The nanobody in this story covered a helical surface of its target, a WXG100-family protein from Micromonosporaceae. Aliphatic and aromatic side chains filled the middle of that surface, with charged and polar ones around them.

Target sequence: MAGIKFSADALRAYQKVVREQLDLVEDTMIAGVKNNLSVEPAFGKFPEANTALETYKGNFNKVWADLNRLKSALEAIDDACNTTLKNYDETETTNTAKS

Starting nanobody: EVQLVESGGGVVQPGGSLRLSCVASRITLSDYIMAWYRQTPGNQRDWLATISTDGFTFYADSVKGRFTVSRDNAKNTVYLQMNSLRPEDTALYYCRDFSDRYWGQGTLVTVSS

Backbone model:
Amino acid sequence: MAGIKFSADALRAYQKVVREQLDLVEDTMIAGVKNNLSVEPAFGKFPEANTALETYKGNFNKVWADLNRLKSALEAIDDACNTTLKNYDETETTNTAKS
Amino acid sequence: EVQLVESGGGVVQPGGSLRLSCVASRITLSDYIMAWYRQTPGNQRDWLATISTDGFTFYADSVKGRFTVSRDNAKNTVYLQMNSLRPEDTALYYCRDFSDRYWGQGTLVTVSS
């Protein structure tokens, strides 16, 4: 500890924002899967449709990988917040017990 | 009570293959977007593969062509077939509904000579 004083309430508020961003990222990923399924017909492929579908799948896969990296980064931040809050407020109060 | 159990990990030589399994109780896995991840100490969890509710699959570039995700609905099981394994594939492997917030125990894969 470098002698810097944390506000546990400020850290909890920050963590809430991180968790809201996680929810948003996950909702975006769910919508992406649904959109990908709706553009992949089971039959009747035309040459133009095949090229467009392959391009779409490639772009989708790249976006999905990027969203997974963002999700993992946010999860790591949330884990660090949990650890810090436990160390800071270790005696009686837990962040989950206040409600 | 819902549990996801990963299995099939072990020690294998470079170039070898392993098949990981993810079995669920009390939920039907085909109703969920299921994904495989791996993690090494000190690093973030890496996404590897996803199988959608309708069976559409997609992969991270690092494993595309080597790993295959699949599902057997009759056994309520999701698999990860890993071929052409490399030392850098050594990790703890997890299967989960991609939106779940907690990580289970995982199954350890070690690739070494």
């Amino acid at each position: 500890m470098a002698g810097i004083k944390f506000s546990a309430d400020a850290l909890r508020a920050y963590q809430k924002v991180v968790r809201e961003q996680l929810d948003l990222v996950e909702d975006t990923m769910i919508a992406g899967v649904k959109n990908n399924l709706s553009v992949e017909p089971a039959f009747g492929k035309f040459p133009e449709a095949n090229t467009a579908l392959e391009t779409y799948k490639g772009n989708f896969n790249k976006v999905w990988a990027d969203l997974n990296r963002l999700k993992s980064a946010l999860e790591a931040i949330d884990d660090a917040c949990n650890t810090t809050l436990k160390n800071y407020d270790e005696t009686e109060t837990t962040n989950t017990a206040k409600s | 009570e819902v549990q996801l159990v990963e299995s099939g990990g072990g020690v294998v030589q470079p170039g070898g293959s392993l098949r990981l399994s993810c079995v669920a109780s009390r939920i039907t896995l085909s109703d969920y977007i299921m994904a495989w991840y791996r993690q090494t100490p000190g690093n973030q969890r890496d996404w590897l593969a996803t199988i959608s509710t309708d069976g559409f699959t997609f992969y991270a570039d690092s494993v595309k062509g080597r790993f295959t995700v699949s599902r057997d609905n009759a056994k309520n099981t999701v698999y990860l077939q890993m071929n052409s394994l490399r030392p850098e594939d050594t990790a703890l492997y997890y299967c989960r509904d991609f939106s779940d917030r907690y990580w289970g125990q995982g199954t350890l894969v070690t690739v070494s000579s």

Residues are numbered sequentially along each chain, without an antibody numbering scheme, and substitutions always refer to the binder. Every structure and outcome here is a model's prediction, untested in the lab.

## Design 1: T53V+Y59F

In CDR2, T53 had no steady contact, while Y59 made a backbone hydrogen bond to target N61. The predicted effect of T53V+Y59F on binding was positive, making this the best design so far. F59 kept the bond, which needs no side-chain hydroxyl, and V53 still had no steady partner. Neighboring binder F58 gained packing against target N61, so a subtle shift may have helped.

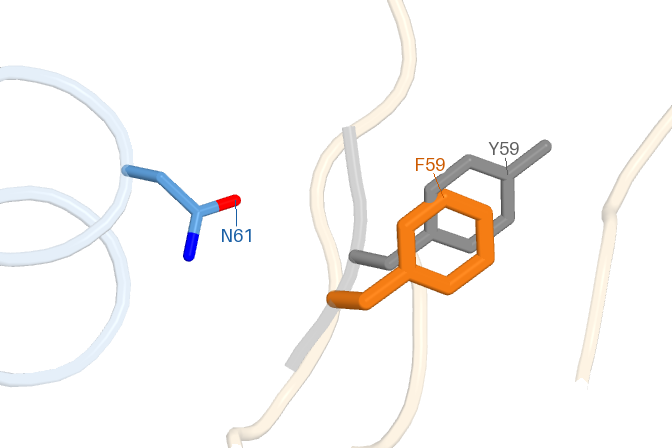
Y59F beside target N61, with the old side chain in gray, the new one in orange and target residues in blue. Throughout, dashed lines are the polar contacts of just the one model drawn; the text goes by what most predictions agree on, which may be fewer bonds.

## Design 2: F56L+F59Y+S99T

F56 rested on target L37, F59 bonded to target N61, and S99 in CDR3 leaned on target E26. Under F56L+F59Y+S99T, predicted affinity held steady, and design 1 remained the base. Each replacement kept that contact, as might be expected of conservative swaps.

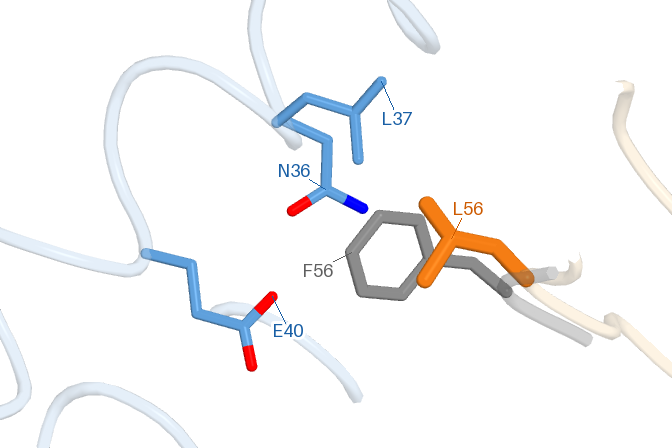
F56L near target N36, L37 and E40.

## Design 3: S52L+V53D+F56L

In CDR2, S52 grazed target V33, V53 had no steady partner, and F56 touched target L37. My read of the prediction for S52L+V53D+F56L was a large loss in affinity. The model could not place the binder reliably. Since design 2 had tolerated L56, bulk at 52 or charge at 53 seemed likelier causes.

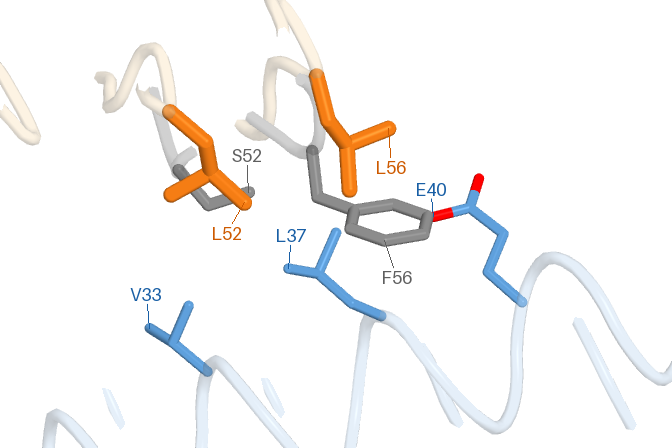
F56L and S52L with target V33, L37 and E40.

## Design 4: F58H+D100N

F58 in CDR2 lay against target F60, N61 and W64, while D100 in CDR3 brushed target E75. F58H+D100N sharply weakened predicted affinity and left the binding mode uncertain. Histidine, smaller and more polar than phenylalanine, may have suited that aromatic patch poorly.

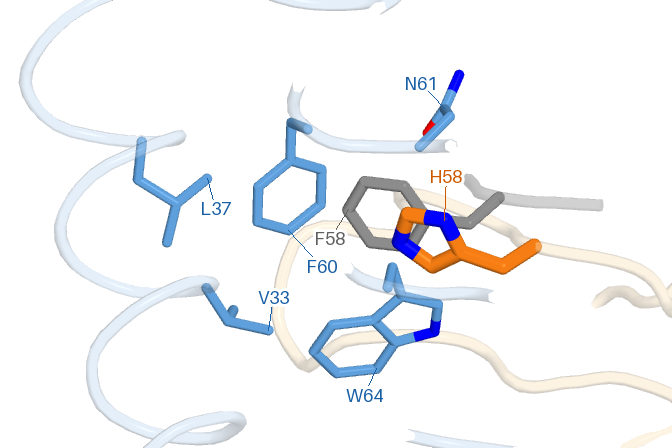
F58H among target V33, L37, F60, N61 and W64.

## Design 5: T50Y+R96L

T50 in CDR2 touched and hydrogen-bonded to target W64. R96 in CDR3 formed a salt bridge with target E75, despite the like charge of target K71 nearby. Introducing T50Y+R96L greatly decreased predicted affinity, and no convincing complex emerged. Tyrosine may have crowded the target's tryptophan, and leucine cannot form a salt bridge.

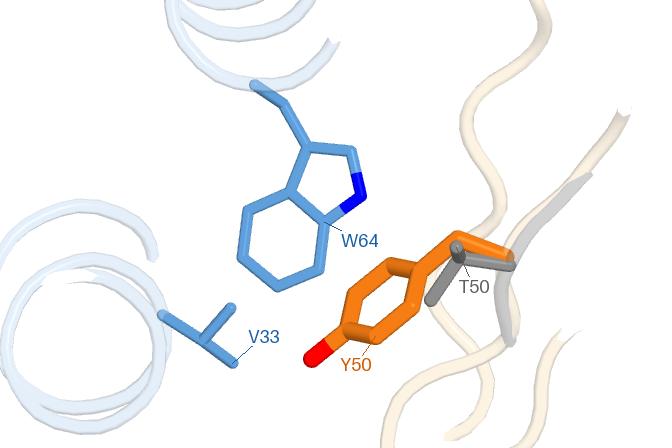
T50Y, laid onto the earlier design's pose, with target V33 and W64.

## Design 6: F58N+R96H

This pair replaced F58, on the target's aromatic patch, and R96, the partner of target E75. Predicted binding by the F58N+R96H variant trailed far behind the best design so far. Its placement was unreliable, plausibly because asparagine offers little hydrophobic surface and histidine is short and mostly uncharged.

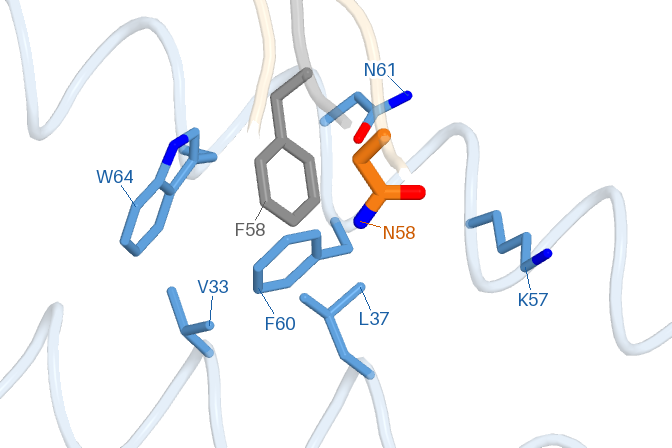
F58N with target residues including F60, N61 and W64.

## Design 7: F59Y+R96N+F98N

Besides F59 at target N61 and R96 at target E75, this design changed F98 in CDR3. That residue lay against target E26, M29 and I30, with a backbone hydrogen bond to target K71. The predicted effect of F59Y+R96N+F98N was strongly negative, with no dependable pose. Losing the salt bridge was a possible cause shared with designs 5 and 6.

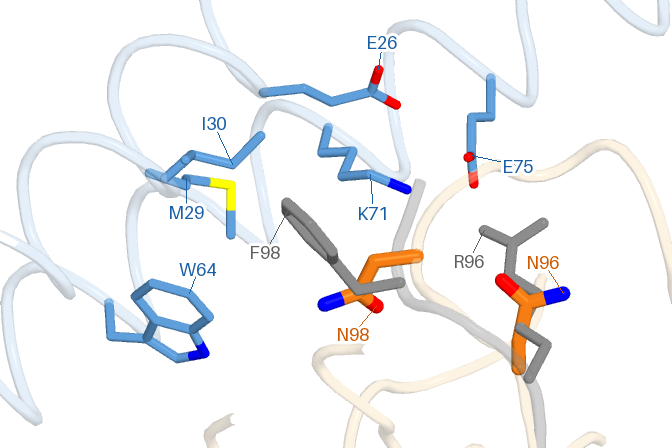
F98N and R96N, laid onto the earlier pose, with target E26, M29, I30, W64, K71 and E75.

## Design 8: T57A+F59Y

T57 in CDR2 had no steady contact, and F59 reached target N61 through a backbone bond. Under T57A+F59Y, predicted affinity fell steeply and the pose became uncertain. The contacts did not explain this, particularly as earlier designs had accommodated Y59.

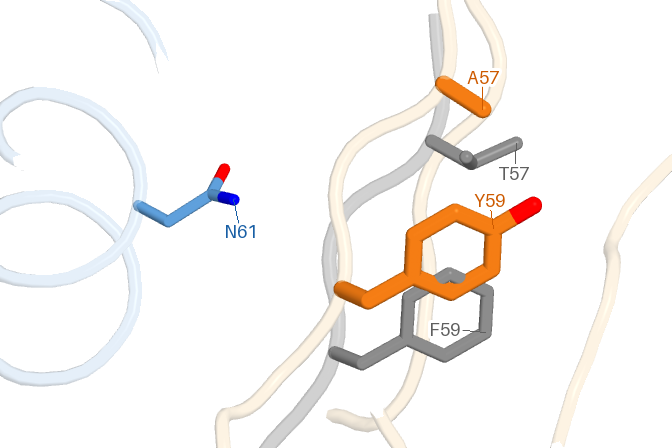
F59Y and T57A near target N61.

## Design 9: T50W+S52T+R101N

T50 bonded to target W64, S52 skimmed target V33, and R101 in CDR3 formed salt bridges with target D23 and E26. I read the prediction for T50W+S52T+R101N as a large loss in affinity. The binder found no clear placement. Crowding at 50 and the missing charge at 101 were both plausible reasons.

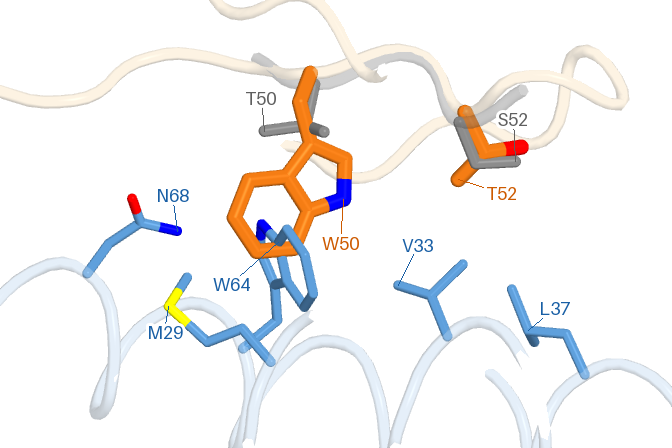
T50W and S52T, laid onto the earlier pose, with target M29, V33, L37, W64 and N68.

## Design 10: R96L+F98P

R96 paired with target E75, while F98 covered target E26, M29 and I30 and bonded to target K71. R96L+F98P severely weakened predicted affinity, leaving no trustworthy pose. Beyond the lost charge, proline may have distorted CDR3, since it restricts the backbone and lacks an amide hydrogen.

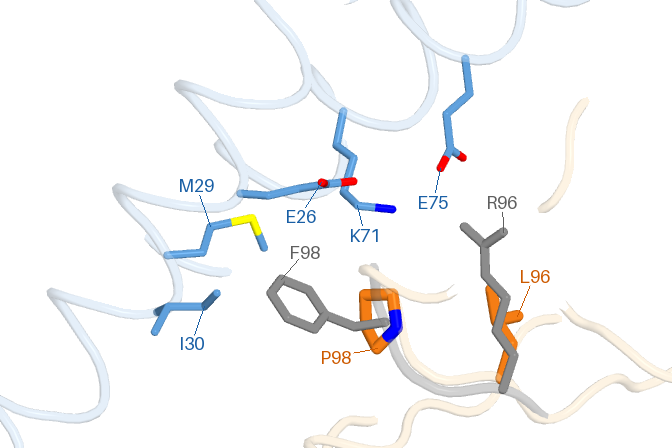
F98P and R96L, laid onto the earlier pose, with target E26, M29, I30, K71 and E75.

## Design 11: F58Q+R101V

F58 sat against target F60, N61 and W64, and R101 engaged target D23 and E26. Introducing F58Q+R101V greatly reduced predicted affinity. The model settled on no binding mode, perhaps because the binder had given up both aromatic packing and charge pairing.

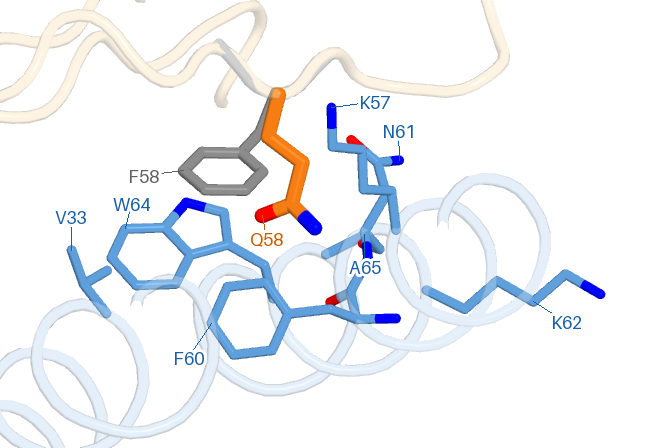
F58Q, laid onto the earlier pose, with target residues including F60, N61 and W64.

## Design 12: I33W+F58H+R96Y

I33 in CDR1 touched target W64, as did F58, while R96 paired with target E75. Predicted binding by the I33W+F58H+R96Y variant fell far short of design 1, with no reliable pose. Positions 58 and 96 had both featured in earlier losses, so this said little about tryptophan at 33.

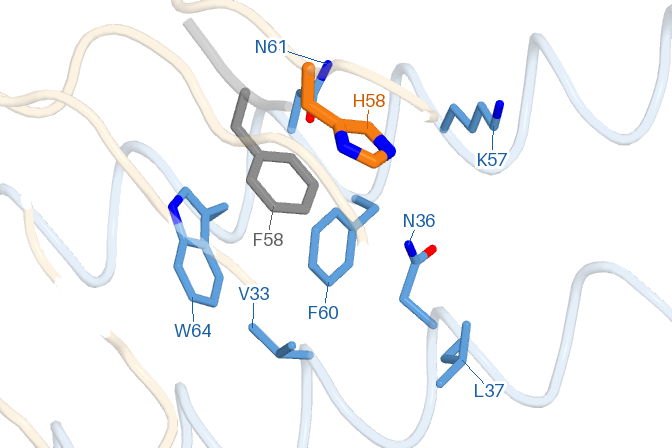
F58H with target residues including V33, F60, N61 and W64.

## Design 13: I33W+D54T+F98N

I33 touched target W64, and D54 in CDR2 had no steady contact in design 1. F98 lay on target E26, M29 and I30 and bonded to target K71. The predicted effect of I33W+D54T+F98N was strongly positive, and this became the best design so far.

W33 spread across target V33, N36, F60 and W64, and T54 touched and hydrogen-bonded to target E40. N98 kept the backbone bond to target K71, packed against target W64, and hydrogen-bonded to target W64 and N68. Binder F56 moved from target L37 to L53 and K57, and framework R45 gained a backbone bond to target S72.

The larger ring probably filled the hydrophobic center better, while threonine removed a negative charge near a target glutamate and asparagine found polar partners. No substitution could be credited alone. I33W and F98N had each appeared in a predicted loss, so the accompanying changes evidently mattered.

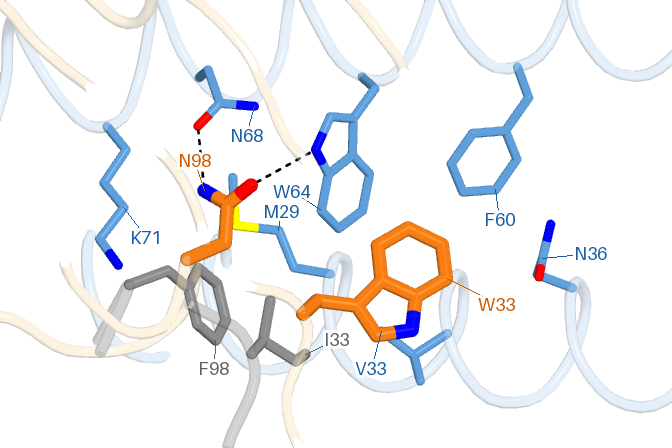
F98N and I33W with target M29, V33, N36, F60, W64, N68 and K71.

## Design 14: N98Y+R101Y

N98 bonded to target W64, N68 and K71, while R101 touched target L22 and paired with target D23 and E26. Under N98Y+R101Y, predicted affinity dropped far below design 13, and the pose was uncertain. An aromatic ring had fitted at 98 before, so the lost arginine charge, or crowding now that binder W33 was present, seemed more likely.

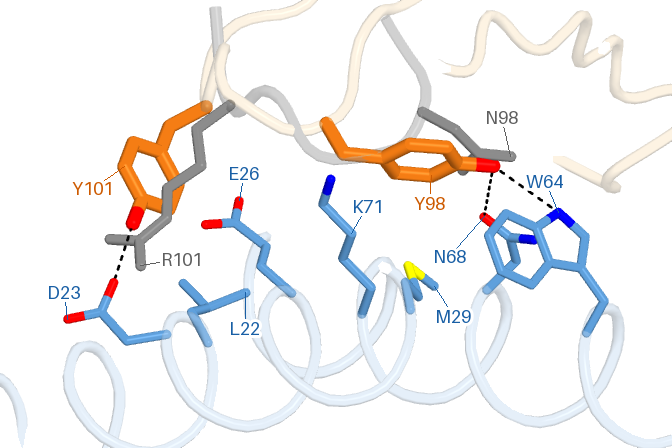
R101Y and N98Y with target L22, D23, E26, M29, W64, N68 and K71.

## Design 15: S52E+V53M+F56K

S52 and V53 lightly touched target N36 and L37, respectively, while F56 nestled against target N36, E40, L53 and K57. I read the prediction for S52E+V53M+F56K as a major loss in affinity, with no clear placement. Lysine may have been repelled by target K57, and glutamate at 52 may have been too large or too charged.

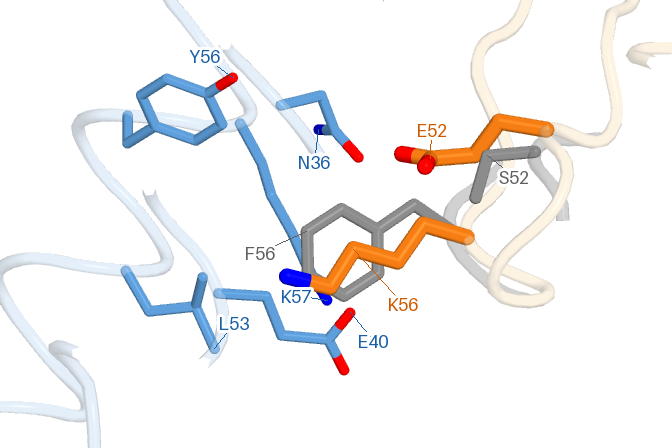
F56K and S52E, laid onto the earlier pose, with target N36, E40, L53, Y56 and K57.

## Design 16: N98R+D100E

N98 hydrogen-bonded to target W64 and N68, and both N98 and D100 made backbone bonds to target K71. N98R+D100E sharply weakened predicted affinity, and no dependable complex formed in the model. Arginine may have fitted poorly near the target's lysine, or the longer side chains may have displaced the loop.

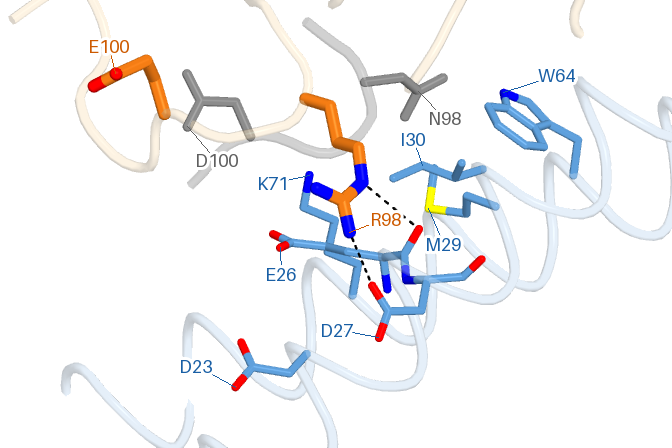
N98R and D100E with target residues including E26, M29, W64 and K71.

## Design 17: S99A+D100L+R101I

S99 and D100 made backbone bonds to target K71, and R101 paired with target D23 and E26. Introducing S99A+D100L+R101I greatly decreased predicted affinity and left the pose unresolved. Backbone bonds can survive side-chain swaps, but these nonpolar residues probably suited the charged surface poorly.

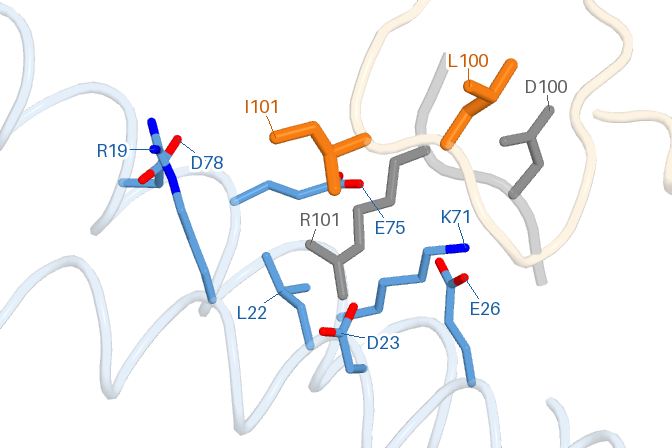
R101I and D100L with target residues including D23, E26, K71 and E75.

## What this target wants from a binder

Design 13 was the best overall, carrying I33W+T53V+D54T+Y59F+F98N. It was predicted to bind far better than the starting nanobody, with moderate confidence in its modelled interface.

Final nanobody: EVQLVESGGGVVQPGGSLRLSCVASRITLSDYWMAWYRQTPGNQRDWLATISVTGFTFFADSVKGRFTVSRDNAKNTVYLQMNSLRPEDTALYYCRDNSDRYWGQGTLVTVSS

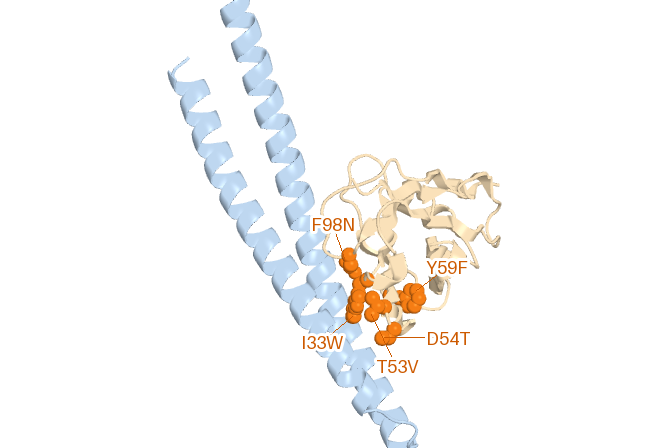
The final complex, with the target in pale blue, the binder in pale orange and side chains that differ from the start as orange spheres.

The predictions favored aromatic binder residues around target F60 and W64: W33, F58 and framework W47, with F56 covering target L53 and K57. They also favored compact hydrogen-bonding side chains, with T50 at target W64, T54 at target E40, and N98 at target W64 and N68. At the acidic sites they favored arginines, R96 for target E75 and R101 for target D23 and E26, while the CDR3 backbone from 98 to 100 held target K71.

They argued against replacing either arginine, putting a polar residue at 58, or enlarging 50 or 52. Because substitutions always came in groups, these are patterns across designs, and none was established for a single position alone.